# A nanobody against a contact-dependent growth inhibition immunity protein

The target was an immunity protein, or possibly one domain of it, from a contact-dependent growth inhibition system of Methyloversatilis.

Target sequence: MNDDFPNLGEFLGCYFHQDWPCDDESAIAVVERYLREWPSDEVQVVVKEIGQLLEEAESEENLRTTVMKLGSYYEVGADGLTYRDWLKSVSDRLAAG

Its site combined helical residues, including E10, G13, C14, Y15, D23, E37 and E42, with loop residues such as H17, Q18, D19, W38 and P39. The binder was a 117-residue nanobody, numbered here sequentially along its chain rather than by an antibody scheme.

Starting nanobody: QVQLQESGGGLVEAGGSLRLSCLGSGLFSSIAIVGWFRQAPGKEREFVASIKMSTGNTNYADSVKGRFTISRDNAKNTVYLQMSSLKPEDTAVYYCAGYQIGYAPVWGQGTQVTVSS

Here is the predicted structure of the unmutated complex.
Amino acid sequence: MNDDFPNLGEFLGCYFHQDWPCDDESAIAVVERYLREWPSDEVQVVVKEIGQLLEEAESEENLRTTVMKLGSYYEVGADGLTYRDWLKSVSDRLAAG
Amino acid sequence: QVQLQESGGGLVEAGGSLRLSCLGSGLFSSIAIVGWFRQAPGKEREFVASIKMSTGNTNYADSVKGRFTISRDNAKNTVYLQMSSLKPEDTAVYYCAGYQIGYAPVWGQGTQVTVSS
Repeated sequence: MNDDFPNLGEFLGCYFHQDWPCDDESAIAVVERYLREWPSDEVQVVVKEIGQLLEEAESEENLRTTVMKLGSYYEVGADGLTYRDWLKSVSDRLAAG
Repeated sequence: QVQLQESGGGLVEAGGSLRLSCLGSGLFSSIAIVGWFRQAPGKEREFVASIKMSTGNTNYADSVKGRFTISRDNAKNTVYLQMSSLKPEDTAVYYCAGYQIGYAPVWGQGTQVTVSS
């Protein structure tokens, strides 16, 4: 269930939706647009939830499955990244504001 | 499937007030976030305000804080934008957008707000 990560789920599902490449040129561009559209205190809630997920996840497969269940259509592996590394990079970018 | 319809725009003098409505039809209960955006001629569309439908939490652009209030009426499938202390620079087409998890945002067709001095 995505009840443990409600704000992360809204970010992932609403911004990495099924047609996300029509909105942005890359996953990095999606994150930059999210930062422009939302205030810092809202963004920092997502940062905290990413940290919780990274702490709780037992495996790369668990991360992939959780991110997909939260509504993301972004295929992280197609860009040569692991979900752990990608999530860490997203968290770092969001935290830096 | 969700469709959105804005209404409530019009001509108003500076200092006046208007209330915009964003009426949802179809699976409106599946909308996670409703946002208001505006676009003046020759400018990029900009964020105005948003509301998280699950919590009622709201966010505002700095340019409208203290003057605009976003709210919802779940019984009517409607999100409102109460605009007060209107200024000529608020003149724009106002759009509502509904965000669903997993789907592209749904946009209304827009409603014109014109603030005269």

All structures and binding effects described here were computed, not measured.

At the outset, the nanobody's I33 in CDR1 and S50, K52 and N59 in CDR2 gathered around the target's W38, with K52 also forming salt bridges to target E10 and E42. CDR3 lay along the target's G13, C14, H17 and Q18. Each trial mutated the current lead and was compared with it.

## Trial 1: I101K and A104R

The I101K/A104R variant was predicted to bind more avidly than the starting nanobody. In CDR3, K101 rested on the target's G13 as isoleucine had. A104 had only grazed the target, whereas arginine packed against its H17, D19 and D23 and formed a salt bridge with D23, while the nanobody's P105 lost its packing on H17. A long cationic side chain suited this acidic patch, although the trial could not separate the mutations. Both were carried forward.

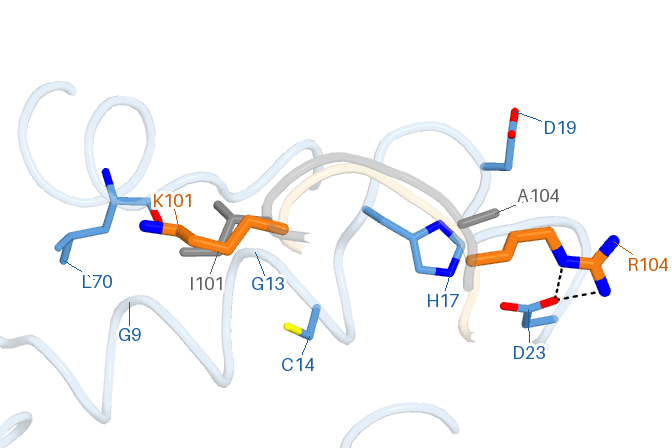
I101K and A104R near target G13, H17, D19 and D23, with old side chains gray, new ones orange and target residues blue. These views use one predicted model apiece and draw its polar contacts as dashes; some don't hold up in repeat predictions, and the text doesn't count them.

## Trial 2: R104H

Predicted affinity went down with R104H. Histidine still lay against the target's H17 and D19, but offered D23 a hydrogen bond in place of the salt bridge. Shorter and mostly uncharged, it probably matched the aspartates less well. Arginine stayed.

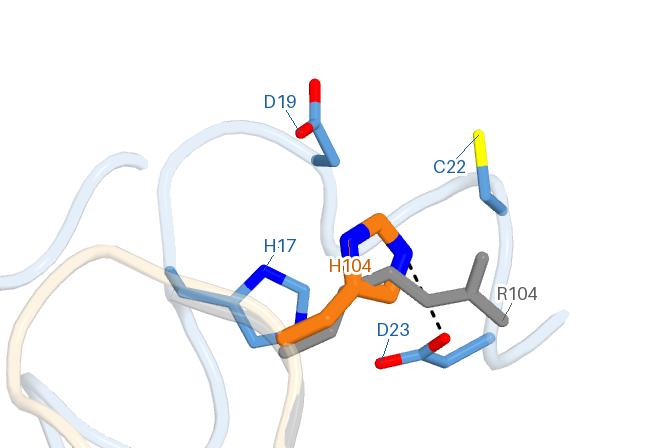
R104H beside target H17, D19 and D23.

## Trial 3: Y99F

In the model, Y99F strengthened the interface. In the current lead, this CDR3 tyrosine packed against the target's C14, Y15 and W38 and hydrogen-bonded to Y15 and E37. Phenylalanine kept the packing and gave up the hydrogen bonds. Perhaps those bonds had not repaid the cost of stripping water from the hydroxyl. F99 joined the current lead.

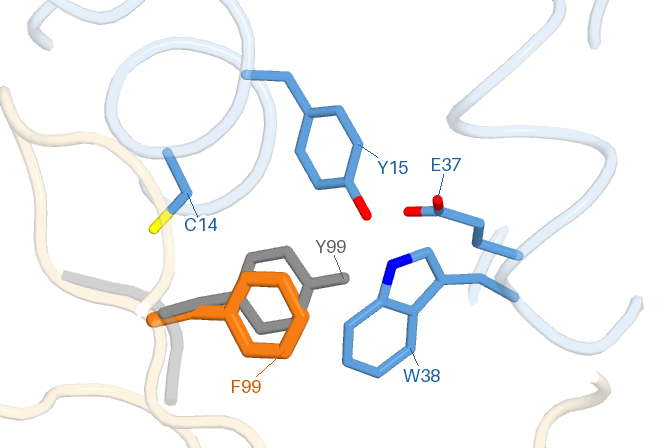
Y99F among target C14, Y15, E37 and W38.

## Trial 4: K101P and Y103E

The K101P/Y103E pair was flagged for a possible loss of predicted affinity. Proline kept the contact with the target's G13 and added C14, but glutamate abandoned the packing that Y103 had made on target Q18. The pose shifted, and the framework's F37 and F47 lost their contacts with target E37 and W38, respectively. Either a stiffened CDR3 or the missing ring could have been responsible, and neither mutation was kept.

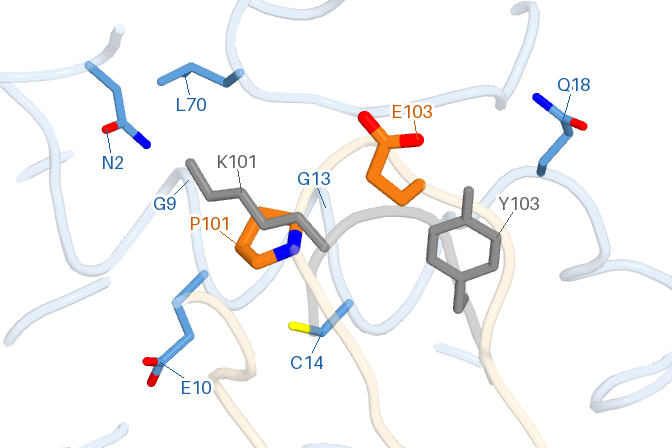
K101P and Y103E near target G13, C14 and Q18.

## Trial 5: F99V and Q100S

With F99V and Q100S, the modelled association was far weaker than in the current lead. No reliable pose emerged, so the new contacts could not be read. F99 had packed against the target's C14, Y15 and W38, while Q100 had only brushed G13 and C14. That made the smaller valine the likelier cause, though it was not tested alone. Both mutations were dropped.

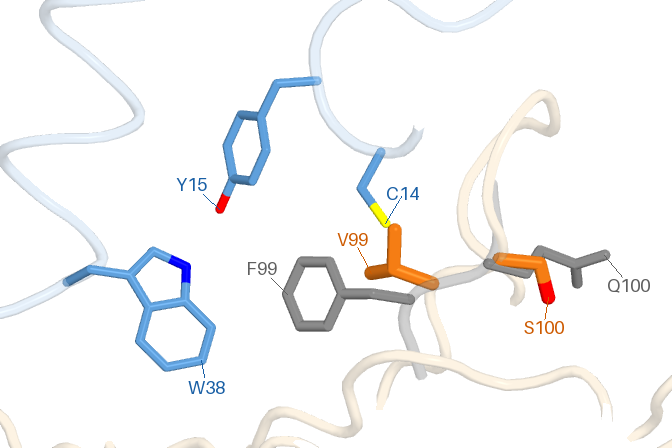
F99V and Q100S with target C14, Y15 and W38.

## Trial 6: Y103E and R104S

Were Y103E and R104S adopted, the target was expected to be held much more weakly. Glutamate lost the tyrosine's packing on target Q18, and serine lost the arginine's packing on H17 and salt bridge to D23. The pair also made CDR3 more negative beside an acidic surface, which plausibly added to the cost. The current lead stood.

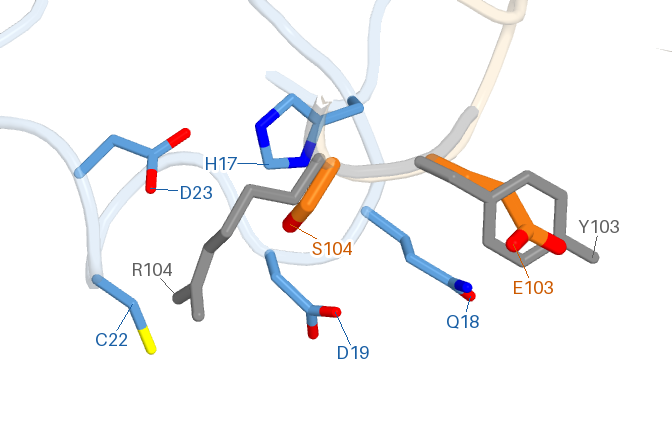
Y103E and R104S near target H17, Q18, D19 and D23.

## Trial 7: F99R and Y103A

The F99R/Y103A variant was predicted to bind less avidly than the current lead. R99 kept contact with the target's C14 and Y15, adding a hydrogen bond to the C14 backbone and a salt bridge with E37. However, it lost W38 and came close to the like charge of the target's R33. Alanine at 103 hardly reached target Q18, and framework F47 left target W38 and P39. The new polar bonds apparently could not cover these losses, and the pair was set aside.

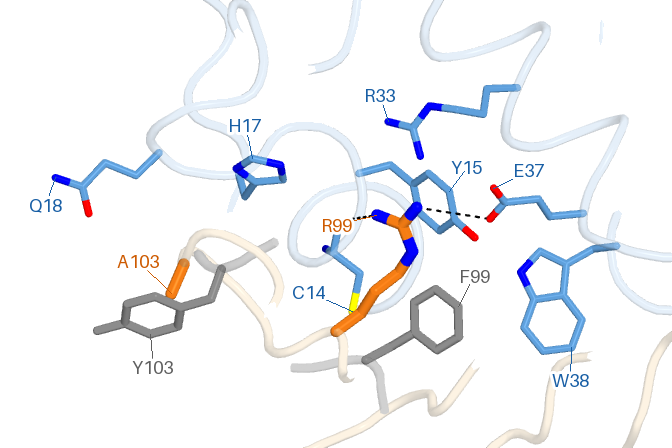
F99R and Y103A with target C14, Y15, Q18, R33, E37 and W38.

## Trial 8: K52H and K101R

Predicted affinity fell sharply with K52H and K101R. In CDR2, K52 had hydrogen-bonded to the target's N7 and formed salt bridges with E10 and E42; histidine merely skimmed all three. R101 extended beyond target G13 to pack on G9 and E10, form a salt bridge with D3 and hydrogen-bond to the P6 backbone. Losing the charge between the two glutamates seemed the likelier problem. Neither mutation was retained.

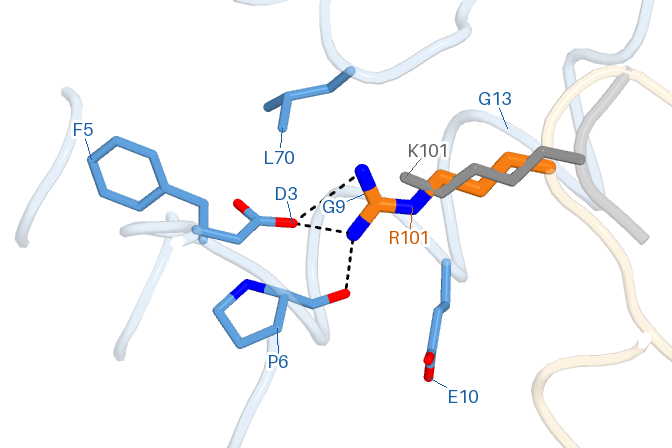
K101R near target D3, P6, G9, E10 and G13.

## Trial 9: A32L

The model indicated that A32L left the interface about as strong as before. This CDR1 alanine had no consistent target contact, and leucine only grazed the target's E10 and C14, probably burying too little surface to matter. Alanine remained.

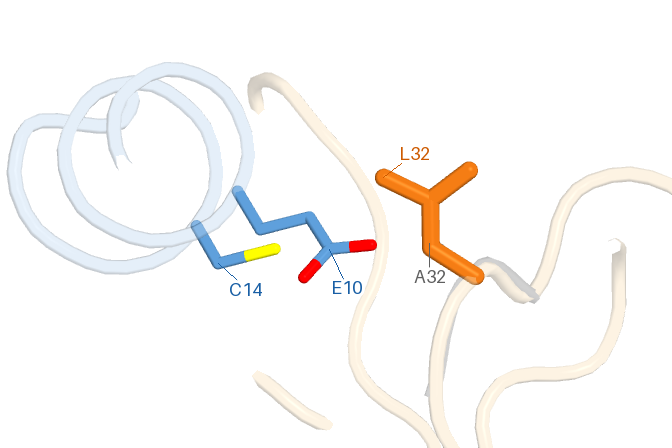
A32L beside target E10 and C14.

## Trial 10: K101I

Reverting with K101I was flagged as probably neutral for predicted affinity. Isoleucine packed on the target's G13, as lysine had, and also on E10. The charge at 101 therefore seemed dispensable, which suggested that A104R had supplied most of the gain in trial 1. The current lead kept K101.

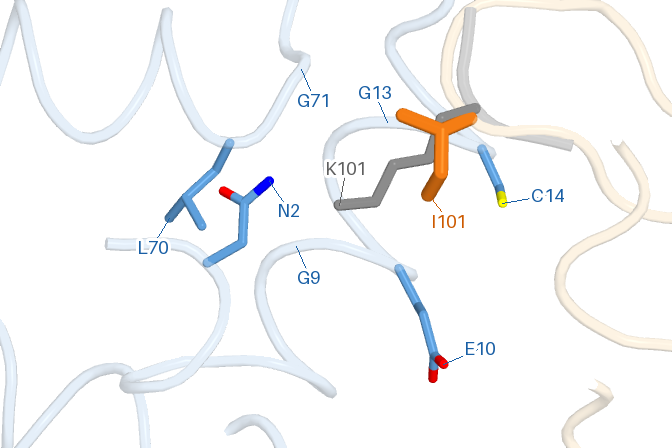
K101I near target E10 and G13.

## Trial 11: K101R

With K101R alone, the computed interaction was weaker than in the current lead. Arginine retained the contact with the target's G13, added M1 and G9, and hydrogen-bonded to the P6 backbone. These extra contacts did not explain the decline, and the mutation was dropped. The larger fall in trial 8 implied that K52H had carried a cost of its own.

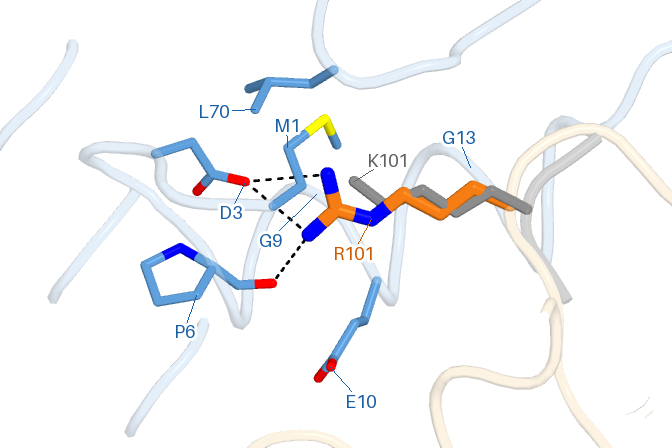
K101R with target M1, P6, G9 and G13.

## Trial 12: Y103N and R104N

Adopting Y103N and R104N was predicted to loosen the hold on the target greatly. The variant gave no trustworthy pose. The original side chains had packed on the target's Q18 and H17 and paired with D23, and two short, neutral amides presumably could replace neither the ring nor the charge. Both were discarded.

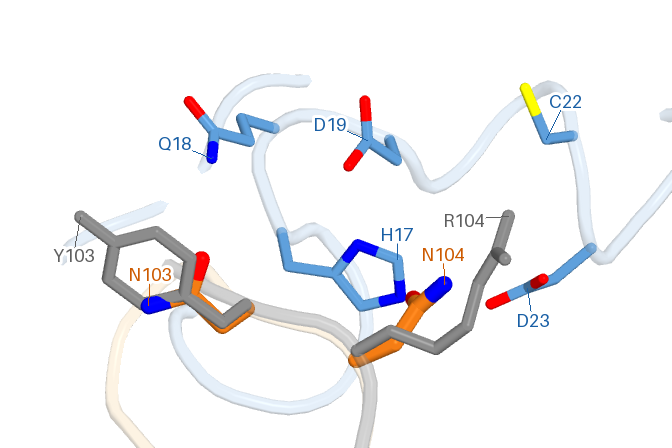
Y103N and R104N laid onto the earlier design's pose, near target H17, Q18, D19 and D23.

## Trial 13: S50V

The S50V variant was expected to bind far less avidly than the current lead. Valine packed on the target's W38 just as this CDR2 serine had, but its neighbors rearranged: framework F47 left target W38 and P39 for E37, and the nanobody's F99 lost target Y15. The branched side chain may have crowded the packing around the tryptophan. Serine stayed.

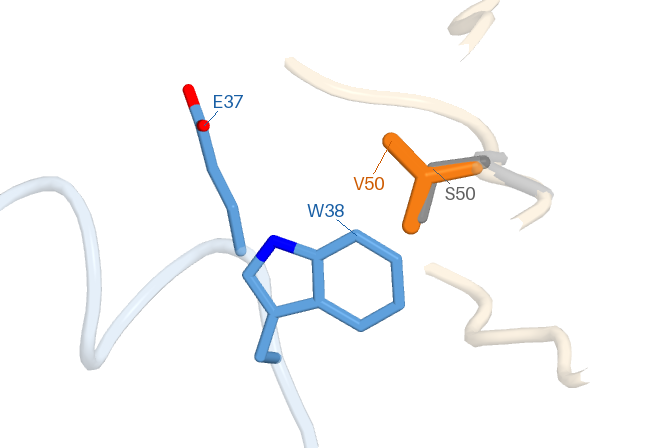
S50V near target E37 and W38, with the old binder laid onto the new pose.

## Trial 14: S50V and K52R

Predicted affinity dropped with S50V and K52R together. V50 again lay on the target's W38, and framework F47 again lost that contact. R52 preserved the salt bridges to target E10 and E42 but not the hydrogen bond to N7. The decline was smaller than with S50V alone, so arginine may have compensated in part, though the contacts did not show how. The current lead was unchanged.

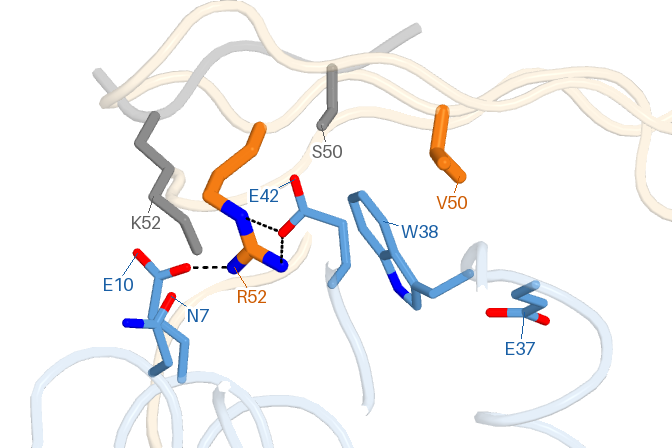
S50V and K52R with target N7, E10, W38 and E42.

## Trial 15: Y103A

According to the model, Y103A greatly weakened the interface. Tyrosine had packed on the target's Q18, whereas alanine only brushed G13, C14 and H17. This isolated the value of the tyrosine, whose broad ring probably covered the glutamine as a methyl group could not. The milder loss in trial 7 hinted that F99R had offset some of this cost. Y103 was retained.

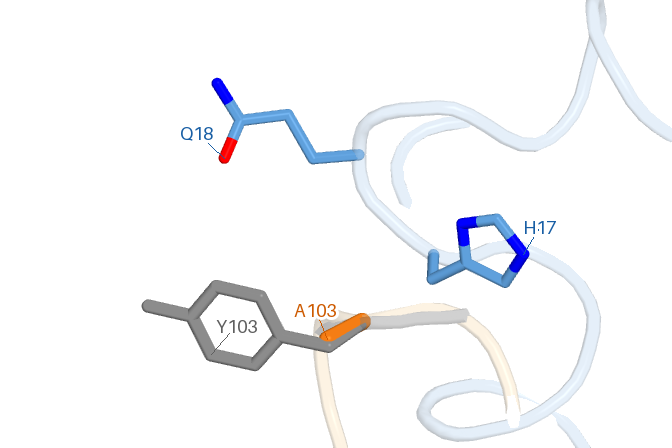
Y103A beside target H17 and Q18.

## Trial 16: P105S

P105S was flagged for a possible large gain in predicted affinity. The proline in CDR3 had made only glancing contact with the target's H17, and serine made no stable target contact. Elsewhere, the nanobody's K52 gained packing on target E10, but that had also occurred in lower-ranked variants, so the contacts did not explain the gain. Removing proline's backbone constraint may have let CDR3 settle more comfortably. S105 was carried forward.

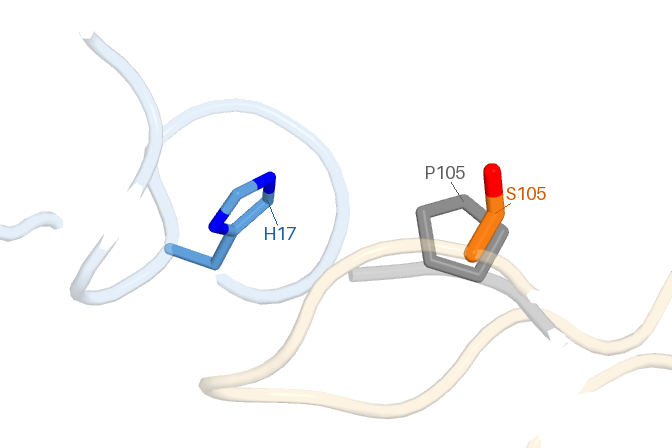
P105S near target H17.

## Trial 17: K52N and G102R

In the K52N/G102R variant, predicted binding was much weaker than in the current lead. Asparagine hydrogen-bonded to the target's E10 but gave up the salt bridges to E10 and E42 and the bond to N7. In CDR3, R102 preserved glycine's backbone hydrogen bonds with target G13 and Q18 and added packing on G71 and Y73. Meanwhile, the nanobody's N59 and R104 lost contacts with target D41 and D19, respectively. The missing charge at 52 was a plausible cause, but G102R could not be cleared. Neither was kept.

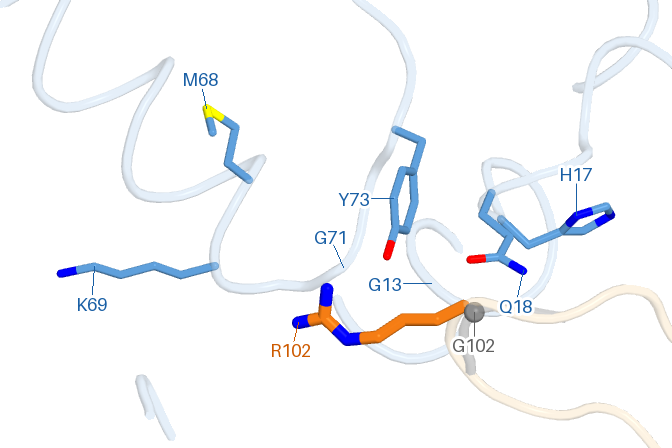
G102R with target G13, Q18, G71 and Y73.

## The final design

The best design came from trial 16. It carried Y99F, I101K, A104R and P105S, all in CDR3, and was predicted to bind far better than the starting nanobody, with a confidently modelled interface.

Final nanobody: QVQLQESGGGLVEAGGSLRLSCLGSGLFSSIAIVGWFRQAPGKEREFVASIKMSTGNTNYADSVKGRFTISRDNAKNTVYLQMSSLKPEDTAVYYCAGFQKGYRSVWGQGTQVTVSS

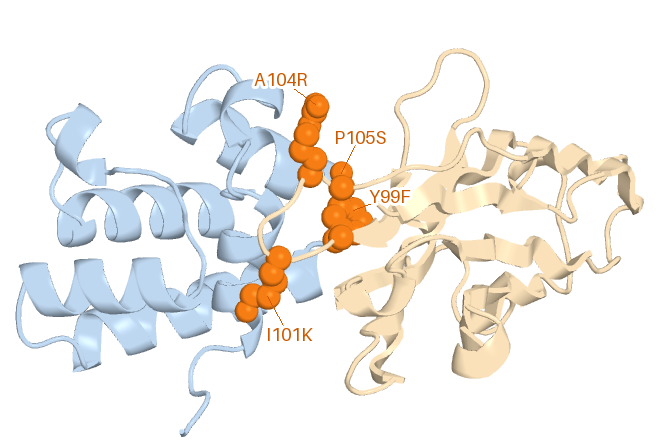
The final complex, with the target pale blue, the nanobody pale orange and side chains that differ from the start shown as orange spheres.

## What this target wants from a binder

The predictions favored long cationic side chains at two acidic patches: the nanobody's K52 between target E10 and E42, and its R104 against D19 and D23. They also favored aromatic rings, with F99 on the target's C14, Y15 and W38, and Y103 on Q18. A small serine at 50 suited the packing around target W38, shared with the nanobody's I33 and F47. G102 supplied backbone hydrogen bonds to target G13 and Q18, while framework R45 paired with target E37 and N59 in CDR2 bonded to target D41, though none of these three was tested alone.

Away from direct contact, serine was strongly preferred to proline at binder position 105. Position 32 tolerated leucine, and 101 accepted lysine or isoleucine but fared worse with arginine. The computed results argued against valine at 50, giving up the ring at 99 or 103, and short, neutral side chains at 52 or 104. Extra contacts alone were a poor guide to predicted affinity.